The target was a putative ester cyclase from the Terrabacteria group: MSEELKAAAARMPTEVFNQGRLEVIDEVVHPDFVDHGTPWEGISNDREGLKAMVGAIRRAFPDLENTVNHVVAEGDLVAQHVTTRGTMLGELAGMPPTGKQATWDAMHLVRFRDGQIAEHWVVVDQLGMFQQLGFVQMSGQPQPA

The starting binder was an antibody Fv (heavy chain H: and light chain L:, each numbered sequentially; target residues have no prefix): VH: QVQLQESGPGLVKPSETLSLTCTVSGFSITKFAFHWVRQAPGKGLEWLGVINPFGNTFYNTPFTSRLTISVDTSKNQFSLKLSSVTAADTAVYYCARFHEFLEEHWGQGTLVTVSS VL: EIVLTQSPDFQSVTPKEKVTITCRASQSVSDDLHWYQQKPDQSPKLLIKHASELESGIPSRFSGSGSGTDFTLTINSLEAEDAATYYCQQSFGEDWTFGQGTKLEIK

Backbone model:
Amino acid sequence: MSEELKAAAARMPTEVFNQGRLEVIDEVVHPDFVDHGTPWEGISNDREGLKAMVGAIRRAFPDLENTVNHVVAEGDLVAQHVTTRGTMLGELAGMPPTGKQATWDAMHLVRFRDGQIAEHWVVVDQLGMFQQLGFVQMSGQPQPA
Amino acid sequence: QVQLQESGPGLVKPSETLSLTCTVSGFSITKFAFHWVRQAPGKGLEWLGVINPFGNTFYNTPFTSRLTISVDTSKNQFSLKLSSVTAADTAVYYCARFHEFLEEHWGQGTLVTVSS
Amino acid sequence: EIVLTQSPDFQSVTPKEKVTITCRASQSVSDDLHWYQQKPDQSPKLLIKHASELESGIPSRFSGSGSGTDFTLTINSLEAEDAATYYCQQSFGEDWTFGQGTKLEIK
Repeated sequence: MSEELKAAAARMPTEVFNQGRLEVIDEVVHPDFVDHGTPWEGISNDREGLKAMVGAIRRAFPDLENTVNHVVAEGDLVAQHVTTRGTMLGELAGMPPTGKQATWDAMHLVRFRDGQIAEHWVVVDQLGMFQQLGFVQMSGQPQPA
Repeated sequence: QVQLQESGPGLVKPSETLSLTCTVSGFSITKFAFHWVRQAPGKGLEWLGVINPFGNTFYNTPFTSRLTISVDTSKNQFSLKLSSVTAADTAVYYCARFHEFLEEHWGQGTLVTVSS
Repeated sequence: EIVLTQSPDFQSVTPKEKVTITCRASQSVSDDLHWYQQKPDQSPKLLIKHASELESGIPSRFSGSGSGTDFTLTINSLEAEDAATYYCQQSFGEDWTFGQGTKLEIK
């Protein structure tokens, strides 16, 4: 049971994000899905919003690769520790690509209902990602080229 | 009600600095990236550059030595300075907020003529 | 620099005709190609984003297709109000660029 939920959860970082198989969202994500994660301006917190966000990320990072490092499950909850690598070769949130490569970690938590992902929470090393992409410059850092 | 409005001198002398301001109403300037685009009379659109929510700027390559985009958060404004102008810089200048998930907004544009 | 070349530069068309405008990129821009309409003395207006996604509020007679280097904007039944200049724009490169424009006039 927990291994089945872990396998279902892992299809998101691998089949959906790495391979671009957006139809998998209709298979593994509940129709009543709610995303409690970091809000993206203009994206709904439902299954259609999830598809839009995946599309945006893959357009920004066409070479995107997720690696699932650790997976734990308890009851109807599955947590995944994911490392993402990609080169920003497309637009993201109204900003042109920087051509820079970034690697960042995230912790994803999902709750299952009726064998499908019904809720999602995430914490992303967003500051680390933005620094590597040249979006944020901390005191003492060189100006991005 | 969201609005972007360009303002500044309509006439600039060659070799001087063109300076424009975009005033934003209806939302905070600190949350988005803002762009400048221009269009020479009878010509197409040319992207100039962007300032992101963190204050970092990215300029179209031909303009990197002459262009400065900056923000004044207290006035909810961002601005453009283009130094060493020539007649080739005569254009309608637009400010814009591009965003792949939100409604795109453009100012009405302001004509700047570079002439002696 | 990614150069976008539109075809044709100009077209005079009769209402209700189907119109096709093409945009060719000098290198792949994936799906990061957008279409704008600009009427005289007005700001550009976004029609299609990411090659084929119709922007909210845009009539369904407009559609877009393509990926990589070759893109098409189609107006299936042209209306008089569609007289305008049309631009493609790419957001894949570090320097965003527009096509040179296609002017449509209505007979």

All structures and effects described here were computed, and none was confirmed by experiment.

## Mutant 1: H:Phe98

With H:Phe98→Arg, predicted binding was stronger than for the starting design. The phenylalanine, in CDR-H3, had only grazed the target's Gly94, whereas arginine formed a salt bridge with Glu91 in the same target loop. Pairing that acid with a long, positive side chain probably outweighed the loss of some light-chain contacts, and new heavy-chain packing around Met95 may have helped. This mutant became the incumbent, the design on which further replacements were made.

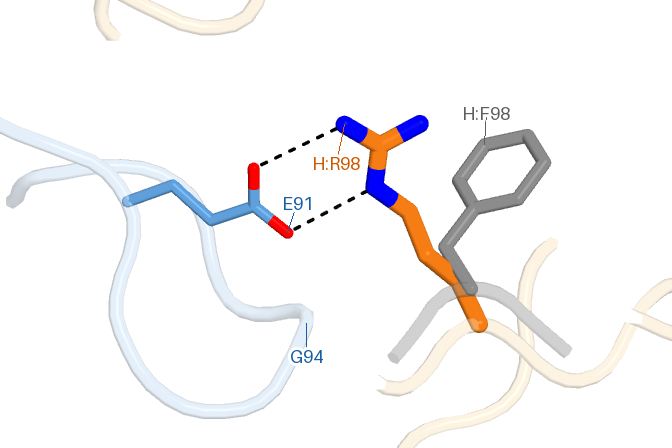
H:Phe98→Arg is shown with the old side chain in gray, the new one in orange, and target residues Glu91 and Gly94 in blue. Each close-up shows one of several predicted models, with close polar atoms joined by dashes; the text counts only contacts that most of the models share.

## Mutant 2: H:Phe58

H:Phe58→Met, in CDR-H2, was predicted to bind better and was carried forward. The ring had rested against Met95, Thr98 and Phe135; methionine kept Met95 and exchanged the others for Pro96. A flexible nonpolar chain may have fitted this stretch of loop more easily. H:Arg98 also settled against Glu91, so the benefit need not have been purely local.

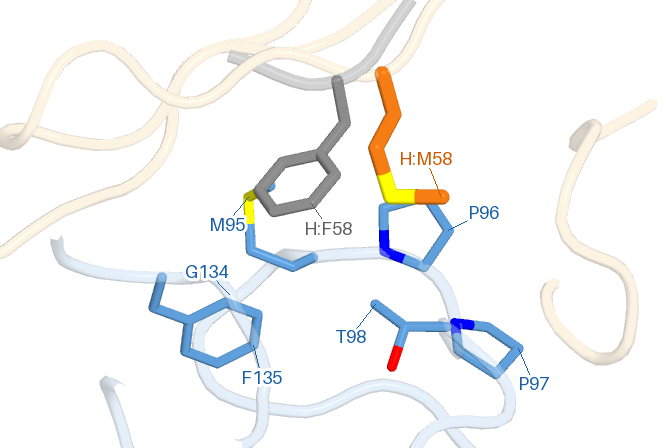
H:Phe58→Met is shown beside the target's Met95, Pro96, Thr98 and Phe135.

## Mutant 3: H:Arg98

Predicted binding was weaker with H:Arg98→Lys, and arginine stayed. Lysine preserved the positive charge, yet it lost the salt bridge and made only glancing contact with Glu91 and Gly94. Charge alone was apparently insufficient. Arginine reaches farther and ends in a flat group well suited to pairing with a carboxylate.

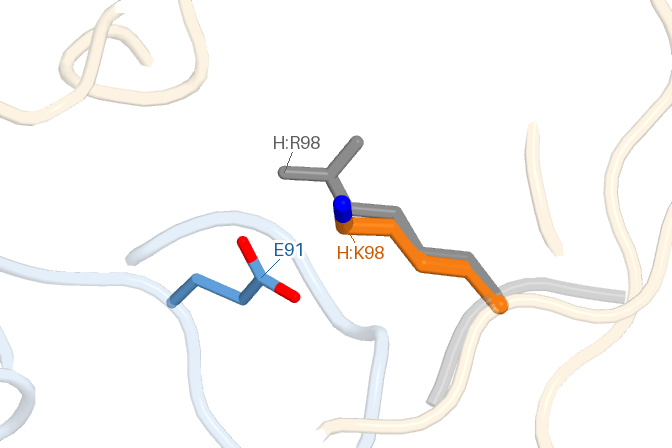
H:Arg98→Lys appears next to the target's Glu91.

## Mutant 4: H:Asn56 and L:Asp32

H:Asn56→Thr + L:Asp32→Phe left predicted binding about the same, and the incumbent remained. In CDR-H2, asparagine had hydrogen-bonded to the Gly134 backbone and leaned on Phe135, while threonine bonded to the Phe135 backbone. In CDR-L1, a salt bridge with Arg59 gave way to ring contacts with Arg59, Gly90 and Glu91. These could have been even trades, or a gain at one site could have masked a loss at the other.

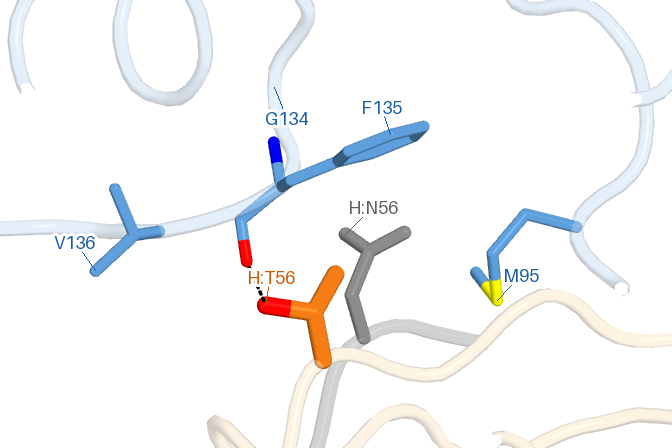
H:Asn56→Thr is drawn with the target's Met95, Gly134, Phe135 and Val136.

## Mutant 5: L:Trp96

The L:Trp96→Ser mutant was expected to be a much weaker binder and was dropped. This CDR-L3 tryptophan had lain against both Glu91 and Pro96, but serine made no lasting contact with the target. The salt bridge from L:Asp32 to Arg59 also disappeared. The broad indole ring probably gave the target loop a supporting surface that a small polar side chain could not supply.

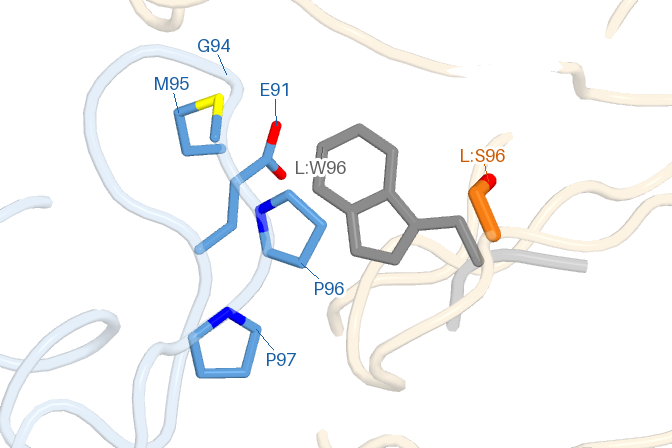
L:Trp96→Ser is shown with target residues Glu91, Gly94, Met95, Pro96 and Pro97.

## Mutant 6: H:Arg98 and L:Asp31

H:Arg98→His + L:Asp31→Trp was predicted to bind far worse than the incumbent. Histidine still touched Glu91 and hydrogen-bonded to it, but the salt bridge was gone. In CDR-L1, tryptophan gave up the aspartate's salt bridge with Arg59 and found no stable partner. Removing charge pairs at both sites plausibly explained the decline, although the cost could not be divided between them.

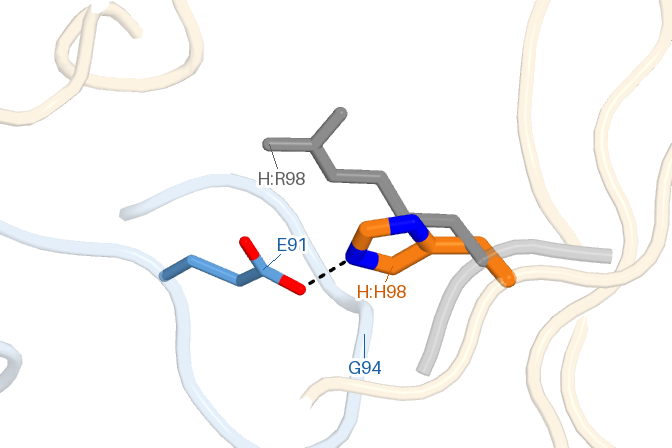
H:Arg98→His appears beside the target's Glu91 and Gly94.

## Mutant 7: L:Ser91

L:Ser91→Phe, in CDR-L3, made predicted binding weaker and was not kept. Serine and phenylalanine alike only brushed Glu91 and Pro97, so the contacts did not explain the result. The much larger side chain brought no additional packing against the target.

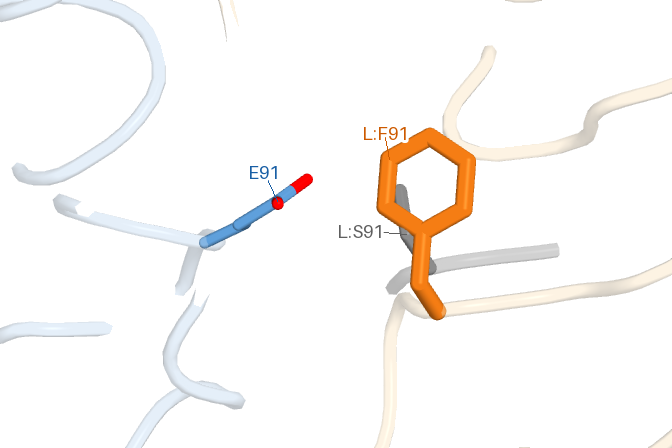
L:Ser91→Phe is drawn near the target's Glu91.

## Mutant 8: H:Phe101

With H:Phe101→His, the antibody was expected to be a weaker binder than the incumbent. The CDR-H3 phenylalanine had nestled among loop residues Trp40, Gly42 and Ile43 and helix residues Ala52 and Ala56. Histidine lost touch with Trp40 and Ala56. Its smaller, more polar ring seemed a poorer match for this hydrophobic patch, even though neighboring H:Glu100 gained contacts.

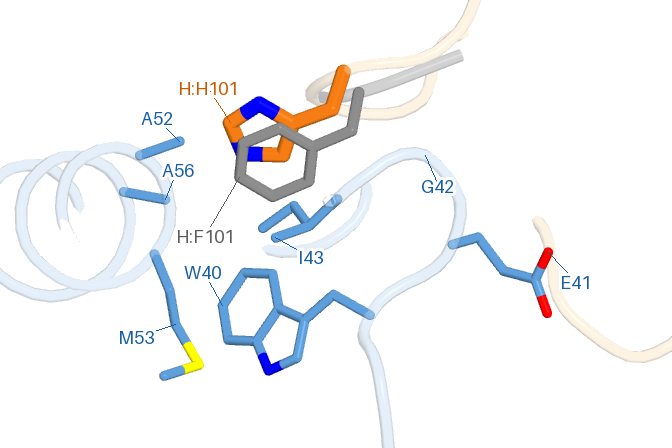
H:Phe101→His is shown among the target's Trp40, Gly42, Ile43, Ala52 and Ala56.

## Mutant 9: L:Asp95

The L:Asp95→Leu mutant was predicted to bind worse, so aspartate stayed. Neither residue at this CDR-L3 position held a contact with the target, and nearby L:Ser91 and L:Trp96 actually gained some. The contacts therefore offered no explanation; an effect on the loop's shape or charge was one possibility.

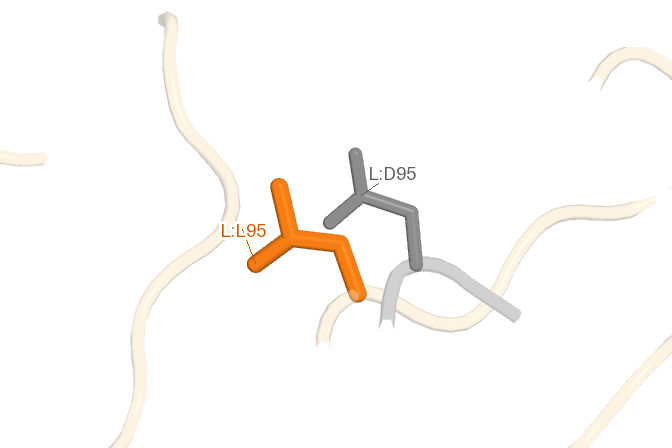
L:Asp95→Leu is shown with no target residue near enough to be drawn.

## Mutant 10: H:Ala33

Predicted binding was essentially unchanged by H:Ala33→Val, and the incumbent kept alanine. This CDR-H1 position had touched Gly94, and the larger valine reached Met95 as well. Among other small shifts, however, H:Asn52 lost its own contact with Met95. The extra bulk seemed to redistribute the packing without improving it.

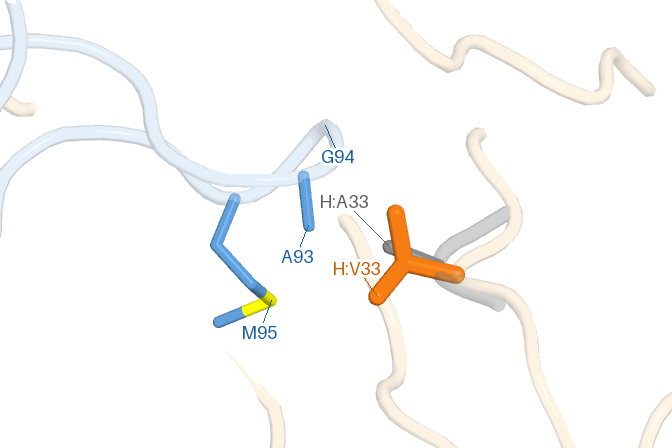
H:Ala33→Val appears alongside target residues Ala93, Gly94 and Met95.

## Mutant 11: H:Asn52

H:Asn52→Arg gave much weaker predicted binding and was set aside. The CDR-H2 asparagine had sat against Met95 while hydrogen-bonding to the Phe135 backbone. Arginine touched both residues but bonded to the Pro96 backbone instead. Meanwhile H:Val50 and H:Met58 lost Met95, and H:Ala33 lost Gly94, suggesting that the long side chain disturbed its neighbors' fit.

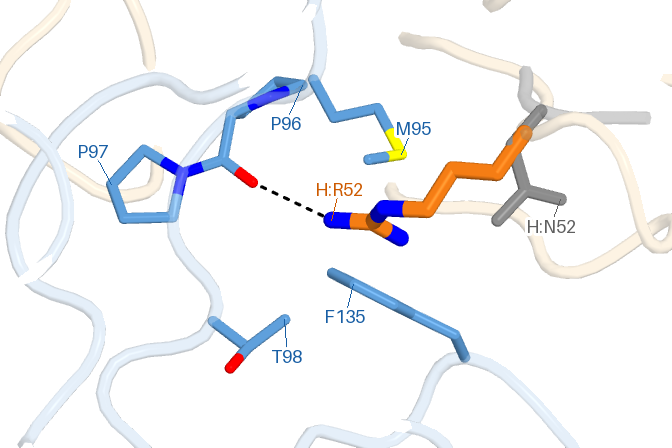
H:Asn52→Arg is drawn with the target's Met95, Pro96 and Phe135.

## Mutant 12: H:Asn52

H:Asn52→Tyr was predicted to bind far worse than the incumbent. Tyrosine lost the bond to Phe135, hydrogen-bonded to Glu91, and lay against Glu91, Gly94, Met95 and Pro96. The antibody shifted on the target, breaking the H:His35 bond to the Gly94 backbone and parting H:Trp47 from Pro96 and H:Val50 from Met95. As with arginine, a large residue here apparently made its contacts at the expense of the surrounding interface.

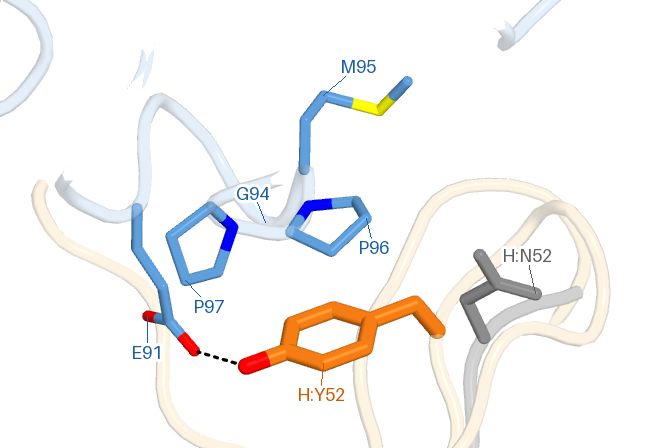
H:Asn52→Tyr is shown near the target's Glu91, Gly94, Met95 and Pro96, with the old binder laid onto the new pose.

## Mutant 13: L:Asp32

The L:Asp32→Leu mutant was expected to bind about as well as the incumbent and was not adopted. Leucine exchanged the salt bridge with Arg59 for packing against Arg59 and Gly90. An arginine offers a hydrocarbon stem as well as a charged tip, which may be why this position tolerated either an acidic or a nonpolar residue, consistent with mutant 4.

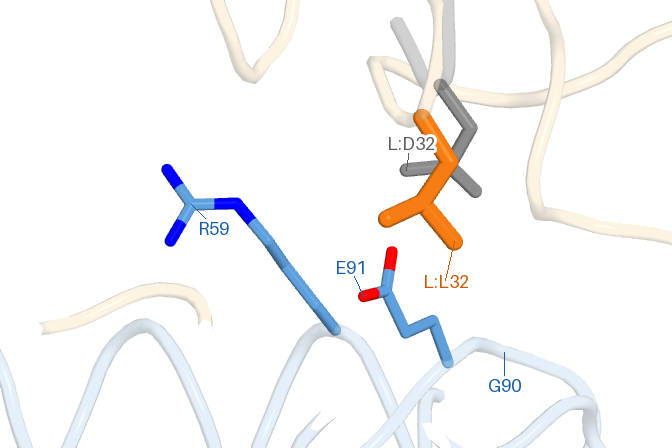
L:Asp32→Leu appears with target residues Arg59, Gly90 and Glu91.

## Mutant 14: H:Val50 and H:Arg98

For H:Val50→Met + H:Arg98→Asn, predicted binding was much weaker, and neither replacement was kept. Methionine in CDR-H2 touched Met95 and Pro96 just as valine had. The short, neutral asparagine met Gly94 but lost arginine's packing and salt bridge with Glu91. That loss fitted the other results at H:Arg98, though crowding by the methionine could also have contributed.

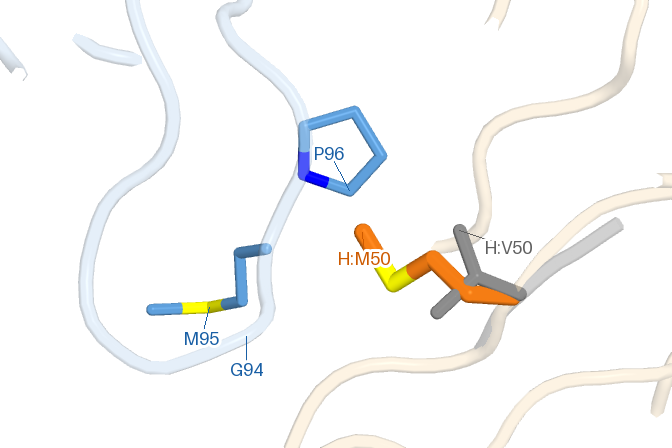
H:Val50→Met is drawn beside the target's Gly94, Met95 and Pro96.

## Mutant 15: H:Asn56 and L:Phe92

H:Asn56→Thr + L:Phe92→Gly was expected to be a stronger binder and became the incumbent. Threonine moved the backbone hydrogen bond from Gly134 to Phe135 while staying in contact with Phe135. In CDR-L3, glycine only skimmed Leu89 and Pro97, as phenylalanine had, but adjacent L:Ser91 gained packing and a hydrogen bond with Glu91. Glycine may have let that loop settle. Neither replacement was tried alone, however, so the credit belonged to the pair.

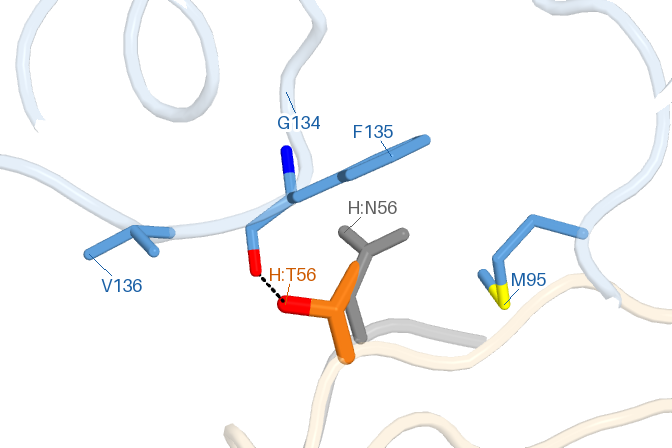
H:Asn56→Thr is shown near target residues Met95, Gly134, Phe135 and Val136.

## Mutant 16: H:Met58

H:Met58→Phe made little difference to predicted binding, and methionine stayed. The restored ring kept Met95 and Pro96 and added Thr98, while elsewhere L:Asp31 lost its salt bridge with Arg59. Unlike the phenylalanine replaced in mutant 2, this one reached Pro96. Methionine's earlier advantage thus seemed to depend on the surrounding sequence.

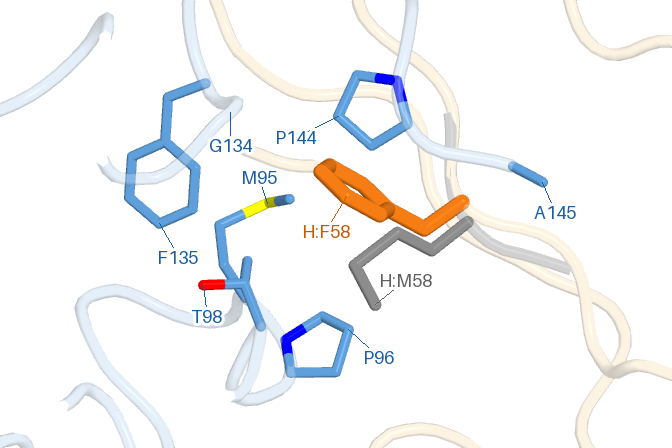
H:Met58→Phe appears with the target's Met95, Pro96, Thr98 and Phe135.

## The resulting design

The best design overall was mutant 15, which carried H:Asn56→Thr + H:Phe58→Met + H:Phe98→Arg + L:Phe92→Gly and was predicted to bind far better than the starting antibody.

Its sequence was: VH: QVQLQESGPGLVKPSETLSLTCTVSGFSITKFAFHWVRQAPGKGLEWLGVINPFGTTMYNTPFTSRLTISVDTSKNQFSLKLSSVTAADTAVYYCARRHEFLEEHWGQGTLVTVSS VL: EIVLTQSPDFQSVTPKEKVTITCRASQSVSDDLHWYQQKPDQSPKLLIKHASELESGIPSRFSGSGSGTDFTLTINSLEAEDAATYYCQQSGGEDWTFGQGTKLEIK

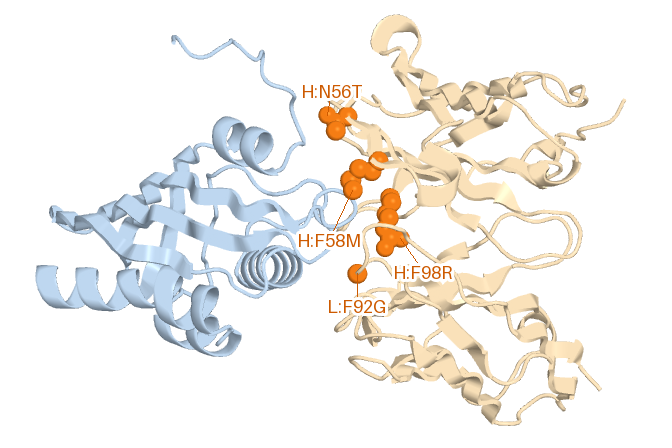
The whole final complex is shown with the target in pale blue, the binder in pale orange, and side chains that differ from the start as orange spheres.

The predictions favored a binder that held the target loop from Glu91 to Pro96 with both chains. That meant arginine at H:98 to pair with Glu91, tryptophan at L:96 against Glu91 and Pro96, and nonpolar side chains at H:50 and H:58 around Met95 and Pro96. They also favored a compact asparagine at H:52 bonding to the Phe135 backbone, threonine at H:56 together with glycine at L:92, and phenylalanine at H:101 for the hydrophobic patch around Trp40 and Ala56. Arg59 was met by L:Asp31, L:His50 and L:Glu53, while L:32 and H:33 allowed some variation.

The changes to avoid, by these predictions, were bulky residues at H:52 or L:91, a small one at L:96, a more polar ring at H:101, leucine in place of L:Asp95, and substitutes for H:Arg98, even one that kept its charge.